# A helical minibinder against 5-formyltetrahydrofolate cyclo-ligase

A phenylalanine, set in a loop between a proline and an arginine, was the most distinctive residue of the site studied on 5-formyltetrahydrofolate cyclo-ligase from Gammaproteobacteria. The binder was a helical protein of 94 residues. All structures and outcomes described here came from computational prediction rather than measurement, and may not reflect real binding.

Target sequence: MSSSDSSTSPDTSLSPTTASRQQIRQAVRQHRRLLTPEQQALFAQQACERVMAHPKIIRAESVAVFLSFDGELDTSPLIQQLWQQGKRVYLPVLHPFRAGHLLFLRYAPDTELVRNRLKIMEPRLDVRQVLPLPQLDILLTPLVAFDHQGQRLGMGGGFYDRTLQYRNQMSRGPYPIGLAHDCQQVDALPVESWDIPLPEIITPSRHWQWSTR

Starting binder: MDIRKVKEELLRMILALQIQLIKFHREIKKSGPIDDEIRKVLEELFDKLLEIRFEILTKRISEEQYEKYRKKVEEFEKIFEELKEKYRRRKEKD

The two are predicted to dock like this:
């Protein structure tokens, strides 16, 4: 899950990097919105096939996914396949007290979904269903844009950057794989100090992999 | 000591307290923005309880460690009761 809140810093300066990132988000989202329902369905199936063939997914028991929002890749076929293969699926939930942080809760066919304060669907909070990050095998990570070097741009809330930073600090935690449409690729992304690049990104047409990760 | 029963009771204590934290937060949120001091205490208790729960469910721990966790959870219960009383006093002054 990513936030659409463009004011990660409430007193927002006019930093050239901040303005450039917001412009990239807008452009990519506009391009993504041009995808037809037929293209979305085809691309969802193609990405699902690539994810399900990934060796780390094949071995995984616990996989965090996201629910599609605002033209993101439709993850419904993937979630169905993960369930059919006996894997435990988890979805992000906003931490009830710690702003900007996520919990990951079990998602099963009977899980009640509610709309959070960001207008994104998430499981109703049940602390018994929370999985600790060290026990999560794979984190399928949403993003707005990525470049050929594996830099990624999220919605601006920093939720997944904080999740990935926790993994680095703990030296254990889920292996992140970005999941996005092909049209979300850009030539180059301006880098922020808190950005954590991904070792892999899967799109409908391609499996992007950076050897050092 | 029956380690299985000790573990089960500790998990019940943790769950009950976490539910109470969420319920309290929901109730005070109805009265307006939440005091940062109160929010930070709720955040810290919730996260520490989650950490203890994770350790109990994922690792083999000794009887001594179970007793240490039990005392920590009891301490957290006291902290929460003090927080609720502090909030009640502030609300009555308003």
């Amino acid at each position: 899950m990513s936030s659409s809140d463009s004011s990660t810093s409430p007193d927002t300066s006019l930093s050239p990097t901040t303005a450039s990132r917001q412009q990239i988000r807008q452009a990519v989202r506009q391009h993504r919105r041009l995808l037809t329902p037929e293209q979305q369905a085809l691309f969802a199936q193609q990405a699902c096939e690539r994810v399900m063939a990934h060796p780390k997914i094949i071995r995984a028991e616990s996989v965090a996914v996201f629910l599609s929002f605002d033209g993101e890749l439709d993850t419904s076929p993937l979630i169905q396949q993960l369930w059919q293969q006996g894997k435990r699926v988890y979805l992000p939930v906003l931490h009830p007290f710690r702003a900007g942080h996520l919990l990951f809760l079990r998602y099963a066919p009977d899980t009640e979904l509610v709309r959070n304060r960001l207008k994104i669907m998430e499981p109703r909070l049940d602390v018994r269903q929370v999985l600790p990050l060290p026990q999560l095998d794979i984190l399928l990570t949403p993003l707005v844009a990525f470049d050929h070097q594996g830099q990624r741009l999220g919605m601006g809330g920093g939720f997944y950057d904080r999740t990935l930073q926790y993994r680095n600090q703990m030296s254990r935690g889920p292996y992140p794989i970005g999941l996005a449409h092909d049209c979300q690729q850009v030539d180059a992304l301006p880098v922020e100090s808190w950005d954590i690049p991904l070792p892999e990104i899967i799109t409908p047409s391609r499996h992007w992999q950076w050897s050092t990760r | 000591m029956d380690i299985r029963k000790v573990k089960e009771e500790l998990l019940r204590m943790i769950l009950a307290l976490q539910i109470q934290l969420i319920k309290f937060h929901r109730e005070i949120k109805k009265s307006g923005p939440i005091d940062d001091e109160i929010r930070k205490v709720l955040e810290e208790l919730f996260d520490k309880l989650l950490e203890i729960r994770f350790e109990i469910l994922t690792k083999r721990i000794s009887e001594e460690q179970y007793e240490k966790y039990r005392k920590k959870v009891e301490e957290f219960e006291k902290i929460f009761e003090e927080l609720k009383e502090k909030y009640r006093r502030r609300k009555e002054k308003d």

Each candidate was made from the best design so far, called the baseline, and compared with it. Mutations always refer to the binder.

## The aromatic residues of the second helix

The first candidate changed leucine 21 to tryptophan in the first helix and, in the second, glutamate 43 to tryptophan, phenylalanine 46 to histidine and phenylalanine 54 to isoleucine: a probable large impairment. No reliable placement on the target was found. Binder Phe46 had nestled among the target's His95, Pro96, Phe97, Leu103 and Val127, a mostly nonpolar patch that may suit a polar histidine poorly, although any of the mutations could have contributed.

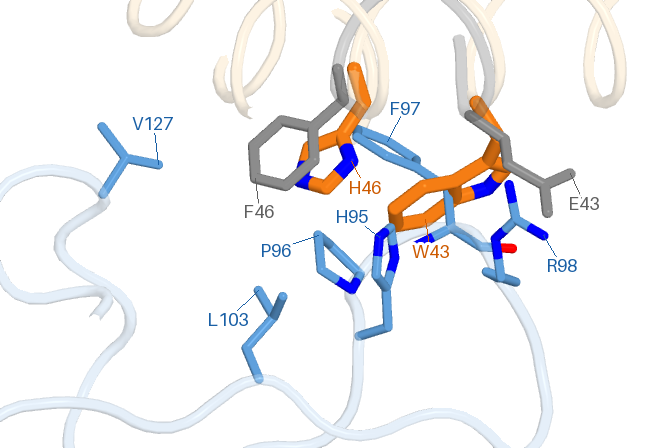
Phenylalanine 46 to histidine and glutamate 43 to tryptophan, laid onto the earlier pose near target His95, Phe97 and Arg98, with old side chains gray, new ones orange and target residues blue. Dashes in these pictures mark polar contacts in a single prediction; a bond that most other predictions lack is treated as absent in the text.

Changing arginine 39 to lysine, glutamate 43 to aspartate, phenylalanine 46 to methionine and phenylalanine 54 to arginine, all in the second helix, gave a complex predicted to bind far less tightly. Its pose was again uncertain. Both aromatic rings were gone, and a charge had replaced the one resting on target Val130 and Pro132.

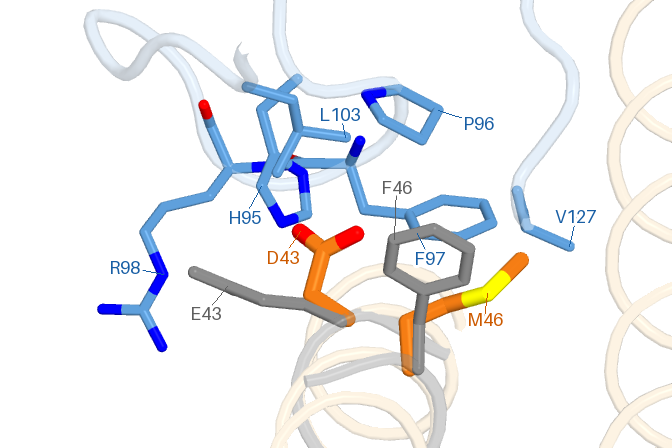
Phenylalanine 46 to methionine and glutamate 43 to aspartate, laid onto the earlier pose near target Phe97, Arg98 and Leu103.

## The first helix and target Val127 and Arg128

With leucine 15 to tyrosine and arginine 26 to glutamate, both in the first helix, the modelled complex seemed more tightly bound. Leu15 had touched target Arg128, whereas the tyrosine reached Val127 as well. Position 26 made no lasting contact in either form, so the broader ring was the likelier, though unproven, explanation. Both mutations entered the baseline.

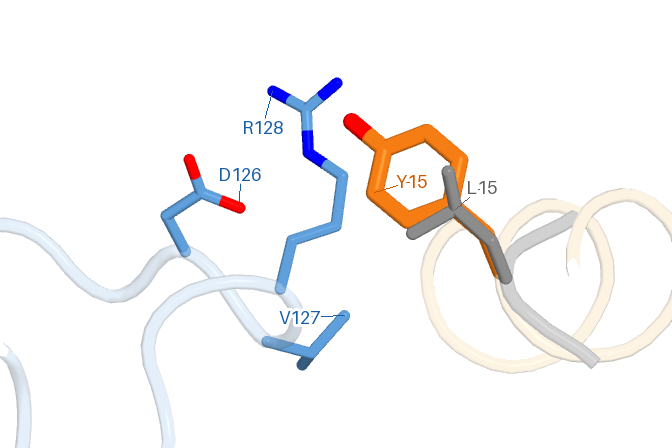
Leucine 15 to tyrosine beside target Asp126, Val127 and Arg128.

## Around the target loop from His95 to Arg98

The next candidate combined leucine 42 to isoleucine, glutamate 43 to aspartate, phenylalanine 46 to tyrosine and aspartate 47 to glutamate, and a large impairment was probable. The binder could not be placed with confidence. Although conservative, these mutations all reshaped the stretch of the second helix facing this loop, where Leu42 had met target Phe97 and Asp47 had formed a hydrogen bond to His95 and a salt bridge to Arg98.

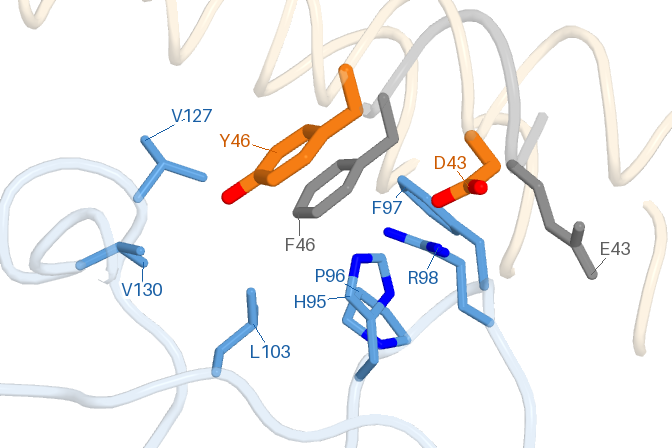
Phenylalanine 46 to tyrosine and glutamate 43 to aspartate near target His95, Phe97, Arg98 and Val127.

The variant with glutamine 18 to leucine and glutamate 43 to threonine was predicted to bind about as tightly as the baseline, and was not retained. In the first helix, Leu18 touched target Val127 as glutamine had. Thr43 still met target Arg98 but gave up the salt bridge and the contact with Phe97. That bridge therefore appeared dispensable, although small shifts elsewhere may have compensated.

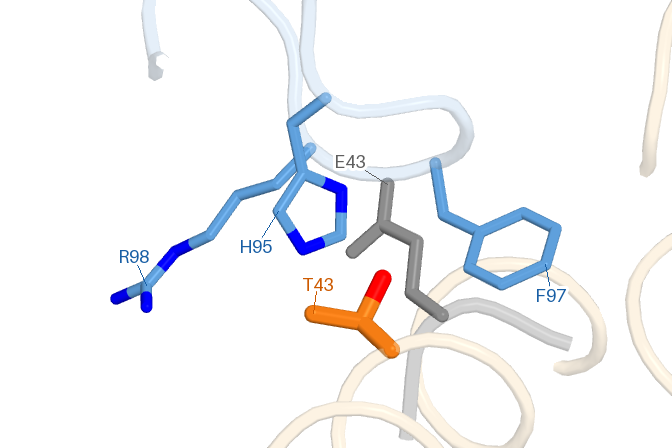
Glutamate 43 to threonine near target His95, Phe97 and Arg98.

With tyrosine 15 to arginine, glutamine 18 to histidine, glutamate 43 to arginine and threonine 58 to lysine, the predicted complex seemed more tightly bound, and this became the baseline. The contacts did not readily explain the gain. Arg15 lost target Val127 and put a positive charge near Arg128, while Arg43 lay against target Phe97 and Arg98 with like charges replacing the salt bridge. His18 kept the contact with Val127, and Lys58 found no steady partner. Binder Ile22 regained contact with target Leu125.

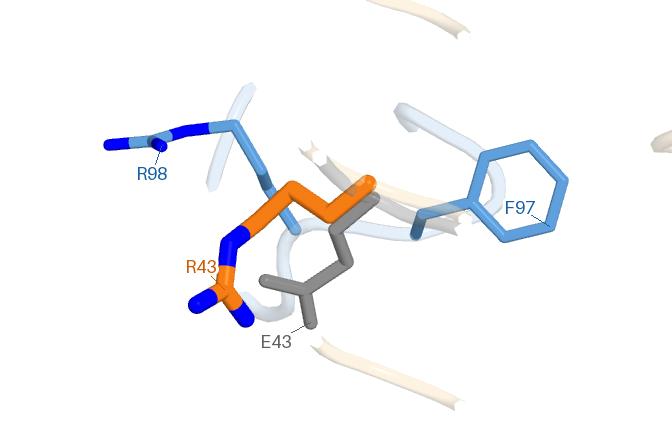
Glutamate 43 to arginine beside target Phe97 and Arg98.

Leucine 42 to arginine with aspartate 47 to glutamate was a probable large impairment. Arg42 still met target Phe97, but brought a charge to a hydrophobic contact. Glu47 preserved the hydrogen bond to target His95 but lost the salt bridge to Arg98, suggesting that side-chain length mattered as well as charge. Binder Ile22 and Phe54 also slipped from target Phe97 and Val130, respectively.

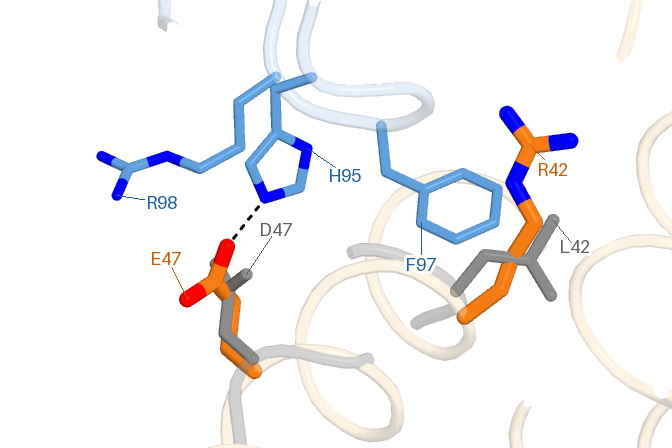
Aspartate 47 to glutamate and leucine 42 to arginine near target His95, Phe97 and Arg98.

## Binder position 53 and the target backbone

The complex carrying arginine 43 to leucine and arginine 53 to glutamate was expected to bind far less tightly. No dependable pose emerged. In the baseline, Arg53 on the second helix lay along target Arg128 and hydrogen-bonded to its backbone. Glutamate cannot donate such a bond, which may have outweighed any attraction to the target's positive charge, but the leucine could not be excluded as a cause.

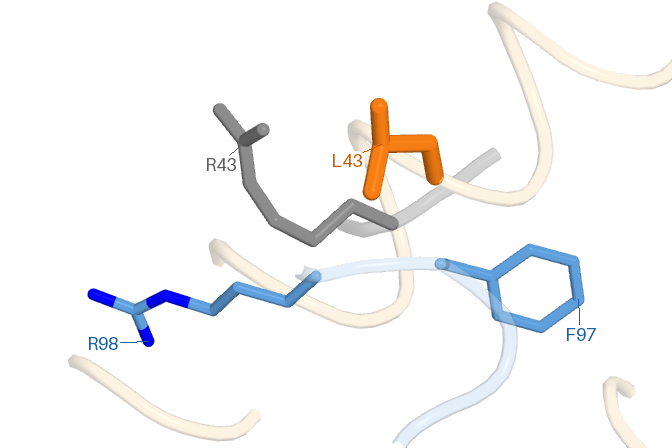
Arginine 43 to leucine beside target Phe97 and Arg98.

With aspartate 47 to glutamine and arginine 53 to tyrosine, predicted binding seemed much looser. The binder's position was again unresolved. A neutral glutamine could not reproduce the salt bridge to target Arg98, and a rigid tyrosine was presumably a poor substitute for arginine's flexible reach to the Arg128 backbone.

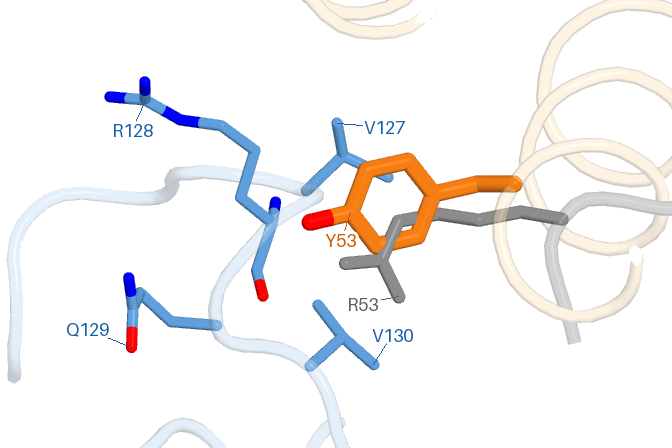
Arginine 53 to tyrosine near target Val127, Arg128 and Val130.

Arginine 15 to histidine, arginine 39 to valine, arginine 53 to histidine and phenylalanine 54 to methionine together made another probable large impairment. Both histidines touched target Arg128, but the backbone hydrogen bond from position 53 was gone. Met54 kept target Pro132 and lost Val130, while position 39 only grazed Phe97, as before. Removing the like charge at position 15 apparently did not offset these losses.

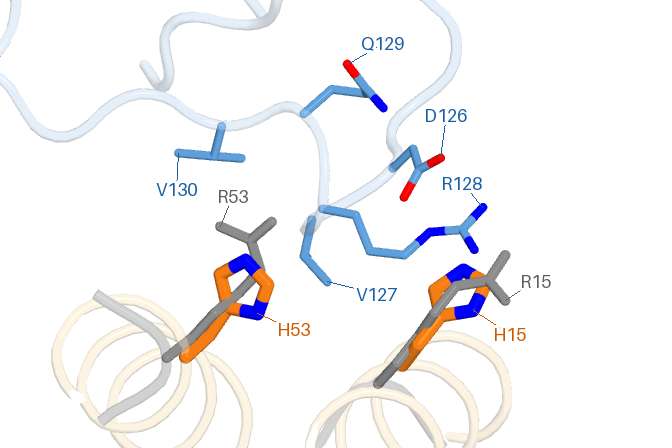
Arginine 53 to histidine and arginine 15 to histidine near target Val127, Arg128 and Val130.

## The surface at target Val130 and Pro132

The variant with arginine 15 to tyrosine, leucine 42 to isoleucine, arginine 43 to leucine and phenylalanine 54 to tryptophan was predicted to bind far less tightly. Tyr15 recovered target Val127, and positions 42 and 43 kept their packing partners. The clearest loss was at Trp54, which met target Pro132 and Gln135 but no longer Val130, perhaps because the larger ring did not fit as phenylalanine had.

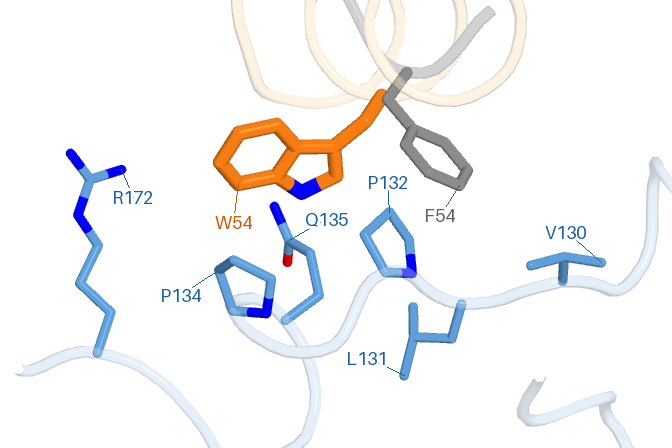
Phenylalanine 54 to tryptophan near target Val130, Pro132 and Gln135.

With phenylalanine 54 to tyrosine and lysine 91 to tyrosine, the modelled complex seemed far more loosely bound. Position 91, in the third helix, had no stable target contact, which pointed toward position 54. Tyr54 retained target Val130 and Pro132, yet the interface shifted: the first helix gained contacts, while binder Ile22 left target Leu125 and Asp47 lost its hydrogen bond to His95. The added hydroxyl may have disturbed how the binder sat.

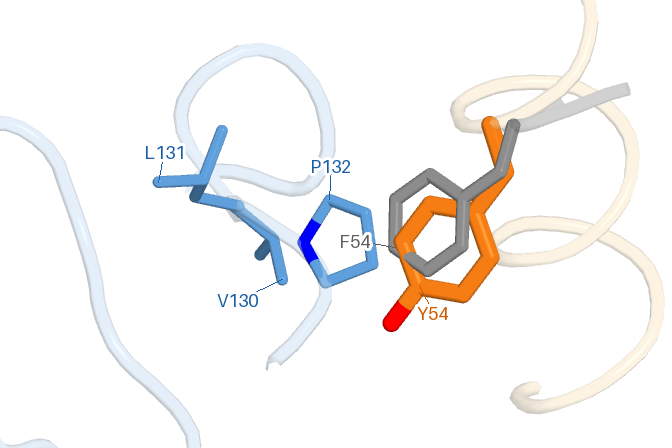
Phenylalanine 54 to tyrosine beside target Val130, Leu131 and Pro132.

Isoleucine 22 to alanine, arginine 53 to alanine, phenylalanine 54 to tyrosine and lysine 58 to threonine were also a probable large impairment. The short alanines gave up packing against target Phe97 and Leu125 at position 22, and both contact and hydrogen bond with Arg128 at position 53. Tyr54 hydrogen-bonded to target Gln135 but left Val130, and binder Phe46 lost Val127. The new polar bond seemed a poor exchange for so much packing.

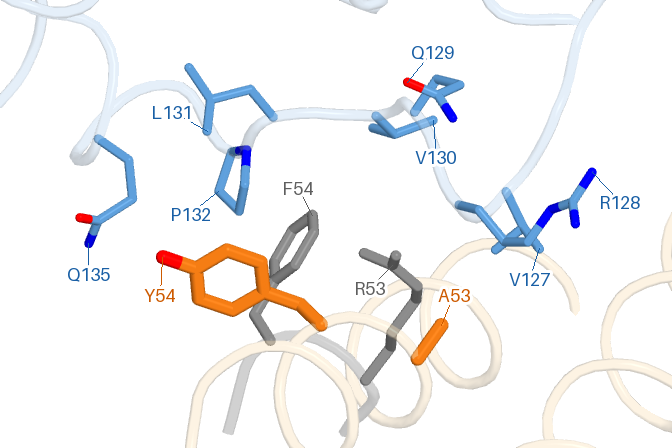
Phenylalanine 54 to tyrosine and arginine 53 to alanine near target Arg128, Val130, Pro132 and Gln135.

## Between target Phe97 and Val127

The complex with histidine 18 to methionine and phenylalanine 46 to arginine was predicted to bind far less tightly. No trustworthy pose was obtained. Both original residues had touched target Val127, but position 18 had already accommodated glutamine, leucine and histidine. The more plausible cause was Arg46, which would bring a charge into the nonpolar patch around target Phe97 and Leu103.

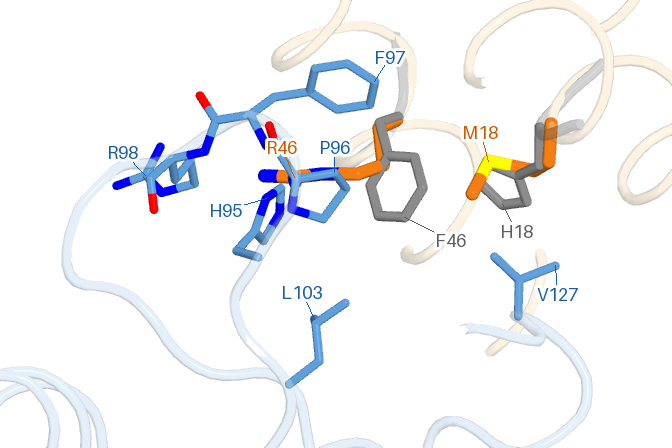
Phenylalanine 46 to arginine and histidine 18 to methionine, laid onto the earlier pose near target Phe97, Leu103 and Val127.

With arginine 15 to tyrosine and arginine 43 to alanine, the predicted complex seemed more tightly bound, and both mutations were kept. Tyr15 again spanned target Val127 and Arg128, and Ala43 still touched Phe97 and Arg98 despite its size. Binder Arg39 settled against target Phe97 as Ile22 withdrew from it. Each mutation removed a positive charge beside a target arginine, a plausible benefit that could not be assigned to either alone.

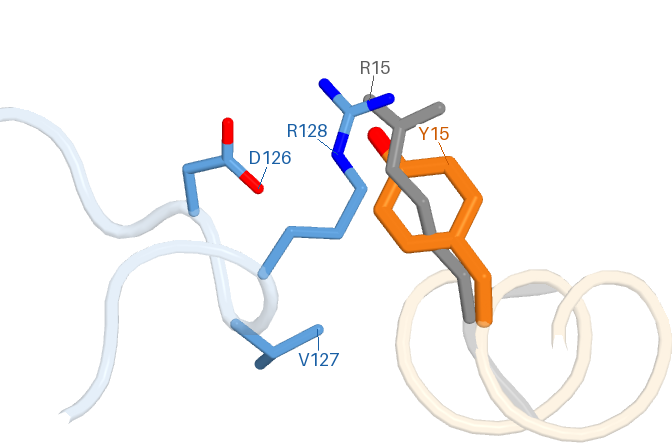
Arginine 15 to tyrosine beside target Asp126, Val127 and Arg128.

## The interface as a whole

This last candidate was the best overall, with a confidently modelled interface and far better predicted binding than the start. It carried leucine 15 to tyrosine, glutamine 18 to histidine, arginine 26 to glutamate, glutamate 43 to alanine and threonine 58 to lysine.

Final binder: MDIRKVKEELLRMIYALHIQLIKFHEEIKKSGPIDDEIRKVLAELFDKLLEIRFEILKKRISEEQYEKYRKKVEEFEKIFEELKEKYRRRKEKD

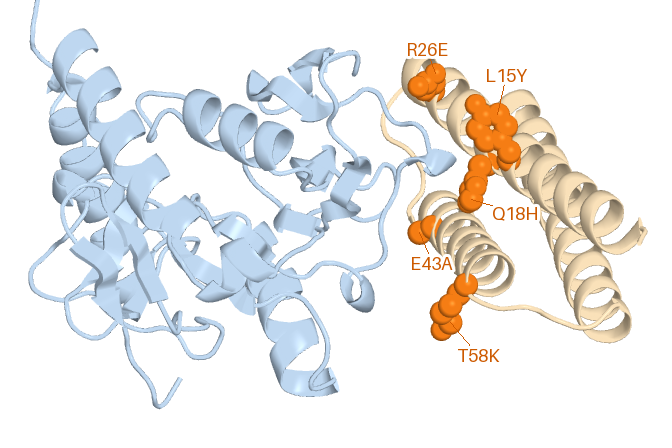
The final complex, with the target pale blue, the binder pale orange and side chains differing from the start as orange spheres.

The predictions favored preserving the core of the second helix: Phe46 in the patch from target His95 to Val127, Phe54 on Val130 and Pro132, Leu42 against Phe97, a short acidic Asp47 pairing with His95 and Arg98, and Arg53 donating a hydrogen bond to the Arg128 backbone. Every candidate that altered one of these fared far worse, even with conservative replacements, although no mutation was tested alone. Binder Ile22, His25 and Leu50 added packing against target Leu125, Phe97 and Val130, respectively.

Positions 15, 18 and 43 had more freedom. The predictions favored tyrosine at 15 across target Val127 and Arg128, together with a small neutral residue at 43, and accommodated histidine at 18. They weighed against charging the hydrophobic contacts, enlarging either phenylalanine, and giving up the polar bonds made by binder Asp47 and Arg53.